Designing an antibody Fv against a cupin type-2 domain-containing protein

Target, whose residues carry no prefix: MQEVPQAASETVEVVDGVHLTQLAAGEAMSVQHFHIEPSAVVPEHSHPHEQVGYVITGTLTFEVDGEEFVVGPGDSYVVPGDEPHGAENRRDDPVSGIDVFSPPRTDPDWLD

Starting Fv, with heavy (H:) and light (L:) chains each numbered sequentially: VH: QVQLPESGPRLVKPSETLSLTCSVSGESISSSVSFWTWIRQHPGKGLEWIGNIFGSGRTKYSPSLKTRLTISIDTSKNQFYLRLNSATAADTAVYYCARGRAIIRDGFLLYKGGDVWGQGTTVTVSS VL: DIVMTQSPLSLPVTPGEPASISCRSSQSVVIFGFFNYLDWYLQKPGQSPQLLIYLASNRDSGVPDRFSGSGSGTYFTLKISRVEAEDVGVYYCMQNLNFLFTFGQGTKVEIK

Modelled complex:
């Protein structure tokens, strides 16, 4: 067992108002905390990692293939690998939660 | 084609406010994948970053200028602005606006600095 | 503030010869343990700066492949494999970590 405290981890603002913190990572999956300011937008992007998330506070609106999905506190979601997706905090309060990725999102180098 | 002409008074008196406009064409200033930047270059010197503004209105300021600096945005005019209070001769420079850009690399959201620049406008602070 | 220090500050070159410029940051500019937030710019005489390299090693669109960037952490290099007359100007490195940018002092490249 190995703990990874958020206070000891580096938080990075990747786009305006979107703050990500890489947390625990194992052989099969990794955990990332997100904090998204009011009106902040996560631009549409994709990655090979399957992404399973959980909203702790606030409300996050996803946009996938022209459809919107609203996720509130206590709700979860899954984004299949390679599925393009964006998200936005359309409310006046921050949204926070976690994303779990498989495979782990700790190194972009793909070893074959 | 994205263009970023700078405009504003070319002469500013000491202690007054230096005010400049960057007019953006070819892209919406509220784009979620771009951010907007002010940079200056003193006579015969190198580049100095002033600050950034995002489509949201959130800002990042150079610590050395933060107490005198306001950067603002007007999405209806597709413009962003620089205000530098209490101007001195040390603020004499060529002022550039530039566009920064989000990118995706190996599935990560990252960014690069100024991939499009204005032509620059010279501002002289003199009595 | 992250201080960026370039060397040399003046670089006389002969066309057809290689050229190299170094840039050192006062602290690491690594993000996600792998990417380096380091841009290179060229300002030709009488012109606005133009982006050459981003993320330490990626050429921007339209930049000739004689330009290459390398390095990691706190030490970075821009190389020109065969200098052309049109390559004269002042080269700047810039770190972009957390949207708080700082430029190096510049390296003036001129034909000797």
């Amino acid at each position: 067992m190995q703990e990874v405290p958020q206070a000891a981890s580096e938080t990075v603002e990747v786009v305006d108002g979107v703050h990500l913190t890489q947390l625990a990572a194992g052989e099969a999956m990794s955990v990332q905390h997100f904090h998204i300011e009011p009106s902040a937008v996560v631009p549409e992007h994709s990655h090979p990692h399957e992404q399973v998330g959980y909203v702790i506070t606030g409300t996050l609106t996803f946009e996938v293939d022209g459809e919107e999905f609203v996720v509130g506190p206590g709700d979860s979601y899954v984004v299949p690998g390679d599925e393009p997706h964006g998200a936005e905090n359309r409310r006046d309060d921050p949204v926070s939660g976690i994303d779990v990725f498989s495979p782990p999102r700790t190194d972009p180098d793909w070893l074959d | 084609q994205v263009q970023l002409p700078e405009s504003g008074p070319r002469l500013v008196k000491p202690s007054e406010t230096l005010s400049l406009t960057c007019s953006v064409s070819g892209e919406s200033i509220s784009s979620s994948v771009s951010f907007w930047t002010w940079i200056r270059q003193h006579p015969g010197k190198g580049l100095e970053w002033i600050g950034n503004i995002f489509g949201s209105g959130r800002t990042k300021y150079s610590p050395s200028l933060k107490t005198r600096l306001t950067i603002s945005i007007d999405t209806s005019k597709n413009q962003f602005y620089l205000r530098l209070n209490s101007a001195t001769a040390a603020d004499t420079a060529v002022y550039y606006c530039a566009r920064g850009r989000a990118i995706i690399r190996d599935g990560f959201l990252l960014y690069k600095g100024g991939d499009v620049w204005g032509q620059g406008t010279t501002v002289t602070v003199s009595s | 503030d992250i201080v960026m220090t370039q060397s040399p500050l003046s670089l006389p070159v002969t066309p057809g010869e290689p050229a190299s410029i170094s840039c050192r940051s006062s602290q690491s500019v690594v993000i996600f343990g792998f990417f380096n937030y380091l841009d290179w710019y060229l300002q030709k005489p009488g012109q606005s700066p133009q982006l050459l390299i981003y993320l330490a090693s990626n050429r921007d669109s339209g930049v000739p492949d004689r330009f290459s960037g390398s390095g990691s952490g706190t030490y970075f290099t821009l190389k020109i494999s065969r200098v052309e007359a049109e390559d004269v100007g002042v080269y700047y490195c810039m770190q972009n970590l957390n949207f708080l940018f700082t430029f190096g002092q510049g390296t003036k490249v001129e034909i000797k």

All structures and binding effects described here are computed predictions, not measurements.

1. The first variant combines H:R58N and L:F99I. H:R58, in CDR-H2, forms a salt bridge with D16 and hydrogen-bonds to the P38 backbone, while L:F99, in CDR-L3, rests on E13, V14 and V15. Predicted affinity falls sharply, and no reliable pose emerges. Short, neutral asparagine cannot replace the salt bridge, a plausible cause, though isoleucine may contribute. The start remains the working design.

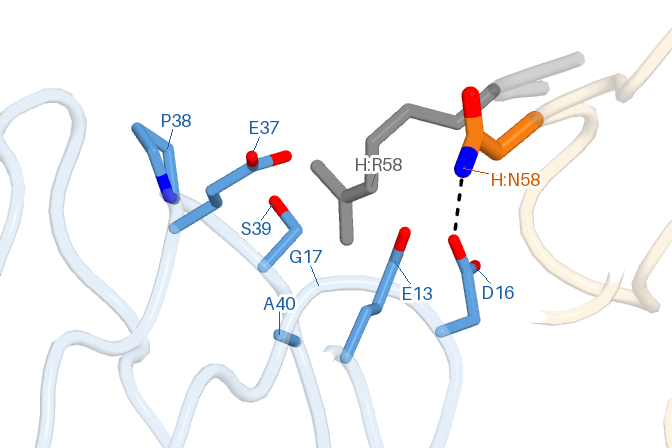
H:R58N near target D16 and P38, with the old side chain gray, the new one orange and target residues blue. Throughout, dashed lines are the polar contacts of just the one model drawn; the discussion ignores those that don't recur across predictions.

2. Next come H:L109F, at a CDR-H3 leucine touching H45, and L:F34L, at a CDR-L1 ring lying on P108. Predicted binding is essentially unchanged, and neither is kept. H:F109 spreads over V14, V15, V42, P43 and H45, and L:L34 meets D107, P108 and L111. Contacts with W110 appear, but H:Y111 leaves V14. Touching more residues need not improve a design.

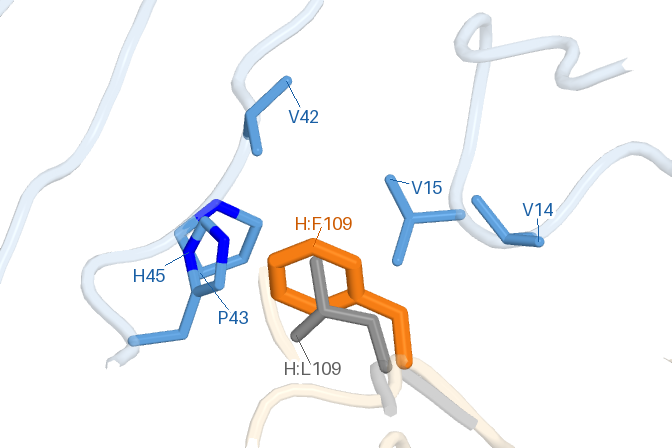
H:L109F among target V14, V15, V42, P43 and H45.

3. L:F34L, at the P108 contact, is now paired with H:I104F, where the CDR-H3 isoleucine meets H45. The modelled interaction gets much weaker, so both are discarded. Without a dependable pose, the cause is unclear; L:F34L was tolerated with a different partner.

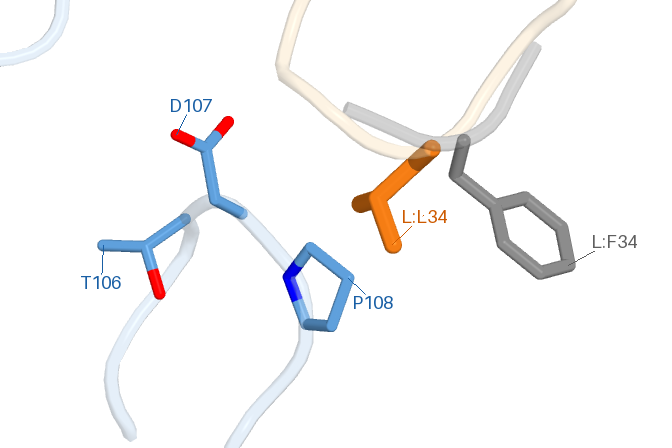
L:F34L beside target T106, D107 and P108.

4. H:L109W enlarges the leucine against H45, and L:I31Q makes a CDR-L1 contact with V12 polar. The pair is predicted to weaken binding and is dropped. Its placement is uncertain, but tryptophan may be too bulky, or glutamine a poor partner for valine.

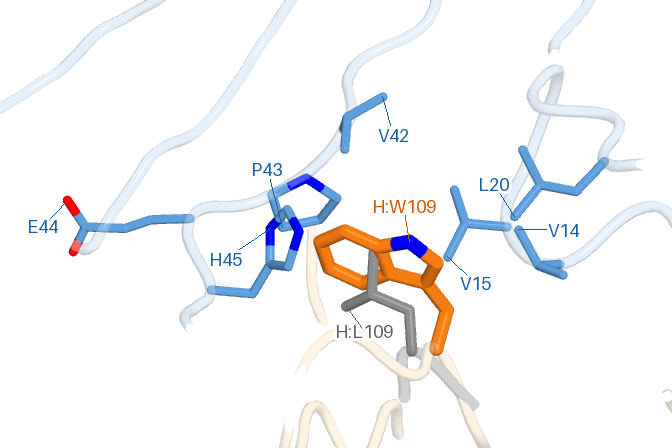
H:L109W near target V14, V15, V42 and H45.

5. H:F54Y adds a hydroxyl to the CDR-H2 ring lying against D16, and L:V30P replaces a CDR-L1 valine that only grazes E10. This variant is expected to be a weaker binder and is set aside. No convincing complex shows why. The hydroxyl may fit poorly, or proline may distort its loop.

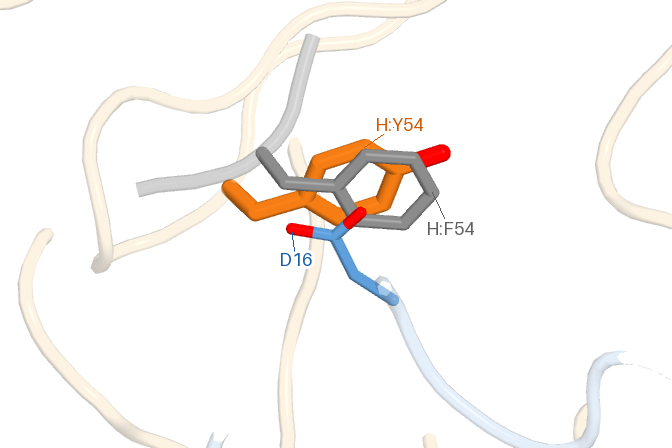
H:F54Y beside target D16.

6. H:G107R alters a CDR-H3 glycine whose backbone hydrogen-bonds to target R105, while L:I31G removes the side chain touching V12. The combination is computed to be strongly unfavorable, with no trustworthy pose, and is rejected. Losing glycine's backbone freedom, bringing positive charge near R105 and uncovering V12 could each contribute.

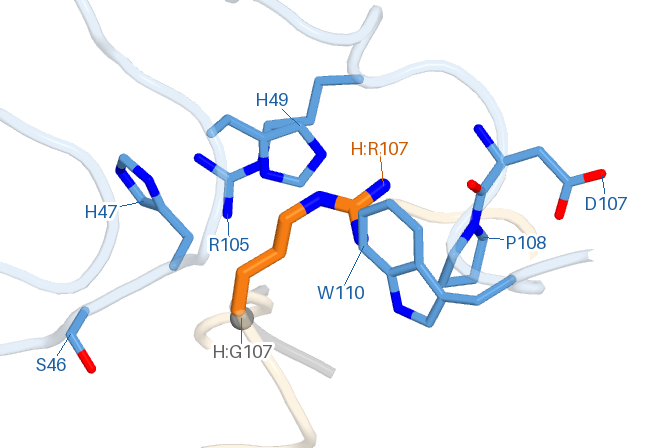
H:G107R near target H47, H49 and R105, with the variant laid onto the earlier pose.

7. H:L109Y puts tyrosine at the H45 contact, and L:N98G strips a CDR-L3 side chain that brushes T11, V12 and E13. Predicted affinity drops steeply, and the working design stands. The binding mode is unresolved. Since phenylalanine was tolerated at H:109, ring size alone seems an unlikely cause; the hydroxyl or a loosened CDR-L3 could matter.

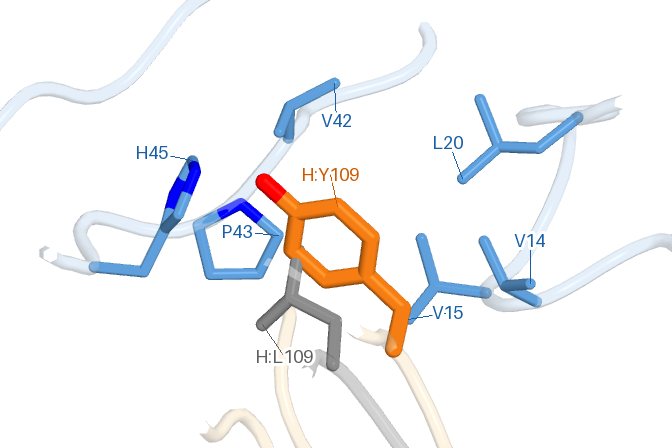
H:L109Y near target V14, V15, P43 and H45.

8. Both mutations here lie in CDR-H3: H:L109P at the H45 contact, and H:Y111L where tyrosine rests on V14. Together they are predicted to strengthen binding, and this becomes the working design. Proline takes over V14, while H:L111 makes no lasting contact. H:I104 gains V15 and H:R105 gains W110, although H:S32 leaves V41, L:F34 leaves P108, and H:D106 approaches the like-charged D109. Proline may stiffen the loop in a useful shape, but its effect is not isolated.

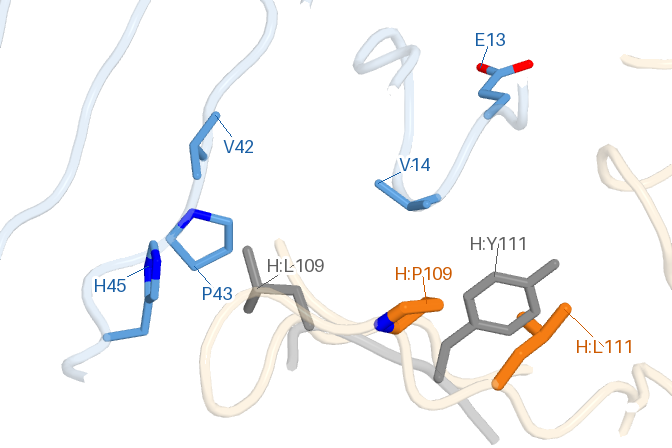
H:L109P and H:Y111L near target E13, V14, P43 and H45.

9. H:F54L and L:F34I exchange rings for aliphatic side chains. H:F54 lies against D16, and L:F34 now against T106 and D107. The variant is expected to be a far weaker binder and is not kept. It cannot be placed with confidence, but one or both sites may prefer a broad, flat side chain.

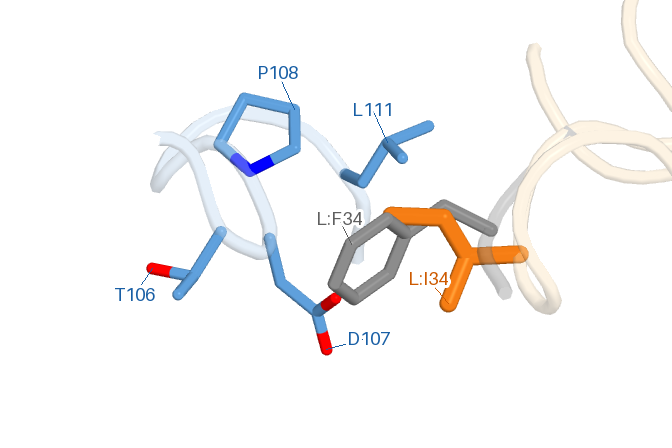
L:F34I near target T106, D107, P108 and L111.

10. H:D106S changes a CDR-H3 aspartate that sits near D109 and hydrogen-bonds to W110 and, through its backbone, to target R105. L:F99L shrinks the ring on E13, V14 and V15. The modelled interaction gets stronger, and both are carried forward. Serine keeps the R105 bond, packs against P108 and hydrogen-bonds to its backbone. Leucine retains E13 and V15. H:S32 regains V41 and L:F34 regains P108, while several CDR-H3 contacts shift. Relief of repulsion from D109 is a likely reason, though leucine may share the credit.

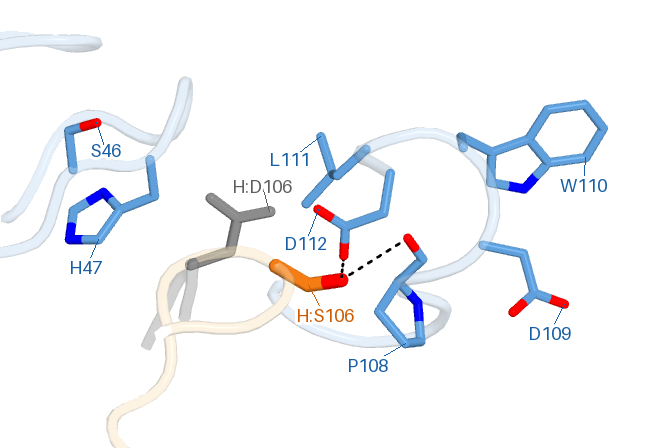
H:D106S near target P108, D109 and W110.

11. H:I104F replaces the isoleucine against H45, and H:L111Y restores tyrosine where leucine only skims V14 and V15. Predicted affinity rises, giving a new working design. H:F104 covers V42, P43 and H45, while H:Y111 rests on V15 and hydrogen-bonds to the D16 backbone. Both rings probably fill space left open before. H:I104F also appeared in variant 3, so a mutation's apparent value depends on its companions.

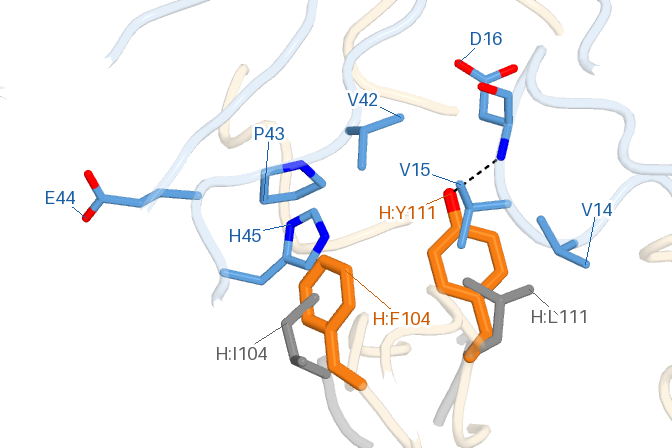
H:I104F and H:L111Y near target V15, D16, V42, P43 and H45.

12. H:Y111E replaces the tyrosine contacting V15 and D16, and L:I31V shortens the side chain on V12. The pair is computed to be unfavorable and is discarded. V15 and V12 remain in contact, and H:P109 gains L20, but the bond to the D16 backbone disappears, as does one from L:Y37 to the V14 backbone. These losses, and an acid placed near D16, may explain the result.

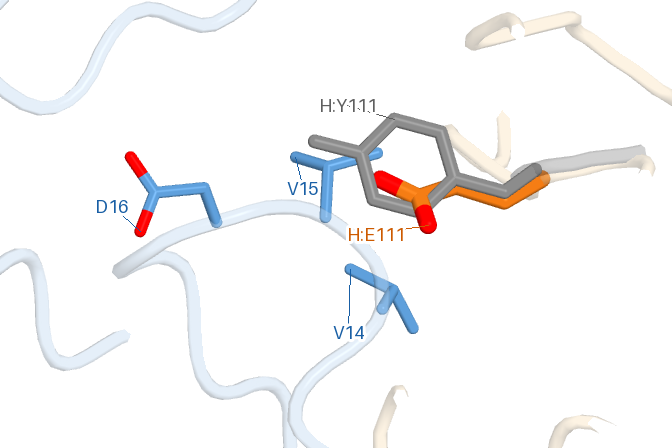
H:Y111E beside target V14, V15 and D16.

13. H:V33S changes a CDR-H1 valine resting on P43, and L:G33T adds a side chain at a CDR-L1 position with no persistent target contact. The modelled interaction gets weaker, so neither is retained. Serine hardly reaches P43, and threonine finds no steady partner. Lost nonpolar packing is a likely cause, although threonine could also strain its loop.

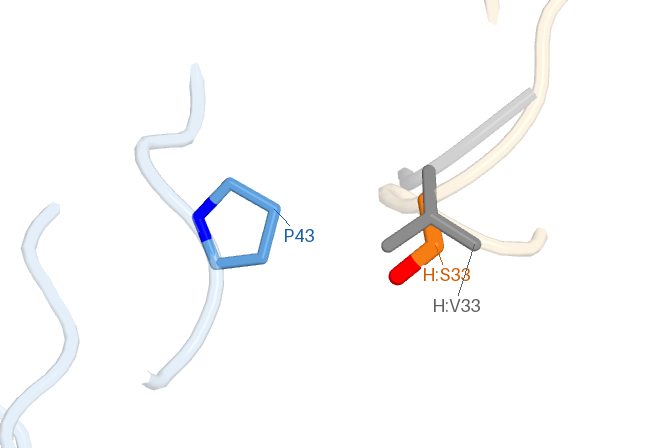
H:V33S beside target P43.

14. H:F54Y returns alongside H:S56D in CDR-H2, where the phenylalanine lies against D16 and the serine hydrogen-bonds to it. Predicted affinity falls greatly, and both are rejected. No credible pose results, but swapping a hydrogen-bond donor for a negative charge beside D16 would be expected to repel it. The tyrosine's share is unknown.

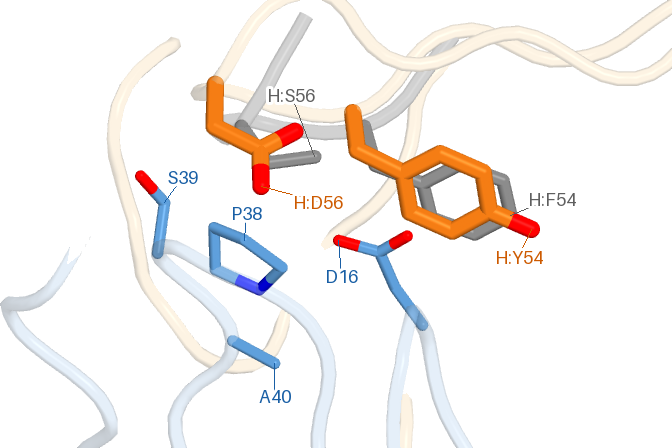
H:F54Y and H:S56D near target D16 and P38, with the variant superposed on the earlier pose.

15. H:S106P and H:G107S alter neighbors in CDR-H3. H:S106 now hydrogen-bonds to the backbones of D107 and D109, and the H:G107 backbone to target R105. The pair is predicted to weaken binding severely and is dropped. The complex is poorly defined. Proline has no hydrogen-bond donor, and both substitutions restrict a turn that may need glycine.

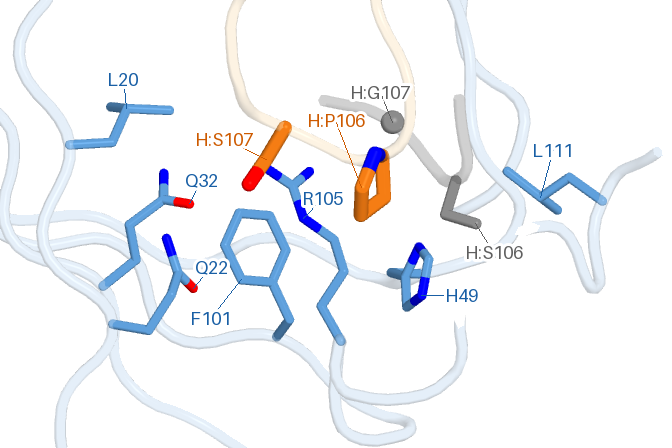
H:S106P and H:G107S near target Q22, H49 and R105, with the variant overlaid on the earlier pose.

The best design is variant 11, which differs from the start by H:I104F, H:D106S, H:L109P and L:F99L. It is expected to be a much stronger binder than the start, and its interface is modelled with confidence.

Final sequence: VH: QVQLPESGPRLVKPSETLSLTCSVSGESISSSVSFWTWIRQHPGKGLEWIGNIFGSGRTKYSPSLKTRLTISIDTSKNQFYLRLNSATAADTAVYYCARGRAIFRSGFPLYKGGDVWGQGTTVTVSS VL: DIVMTQSPLSLPVTPGEPASISCRSSQSVVIFGFFNYLDWYLQKPGQSPQLLIYLASNRDSGVPDRFSGSGSGTYFTLKISRVEAEDVGVYYCMQNLNLLFTFGQGTKVEIK

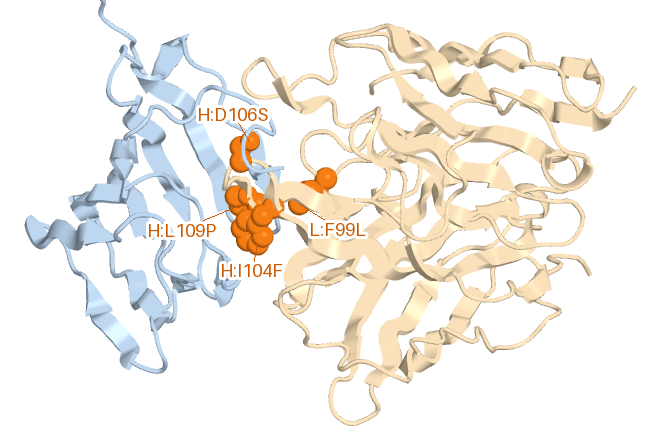
The final complex, with the target pale blue, the binder pale orange and side chains that differ from the start as orange spheres.

Since mutations came in pairs, individual preferences remain inferences. Along the target's V12 to V15 strand, the predictions favor nonpolar cover from L:I31, L:F32, L:L99, H:P109 and H:L110, with hydrogen bonds from L:Y37, L:N98 and H:Y111 to the target backbone. The acids D16 and E13 suit the positive charges of H:R58 and H:K60, with H:S56 donating a hydrogen bond to D16 and H:F54 lying against it.

The V42, P43 and H45 patch accommodates a ring at H:104, with nonpolar H:V33 alongside. At the target's R105 to D112 loop, the predictions favor small, neutral H:S106 and H:G107 for hydrogen bonding, rings at H:108, L:34 and L:35 for packing, and H:R105 as a salt-bridge partner for D112. They disfavor acids near D16 or D109, tryptophan or tyrosine at H:109, loss of the nonpolar contacts with V12 and P43, and constraints on the H:106 to H:107 turn.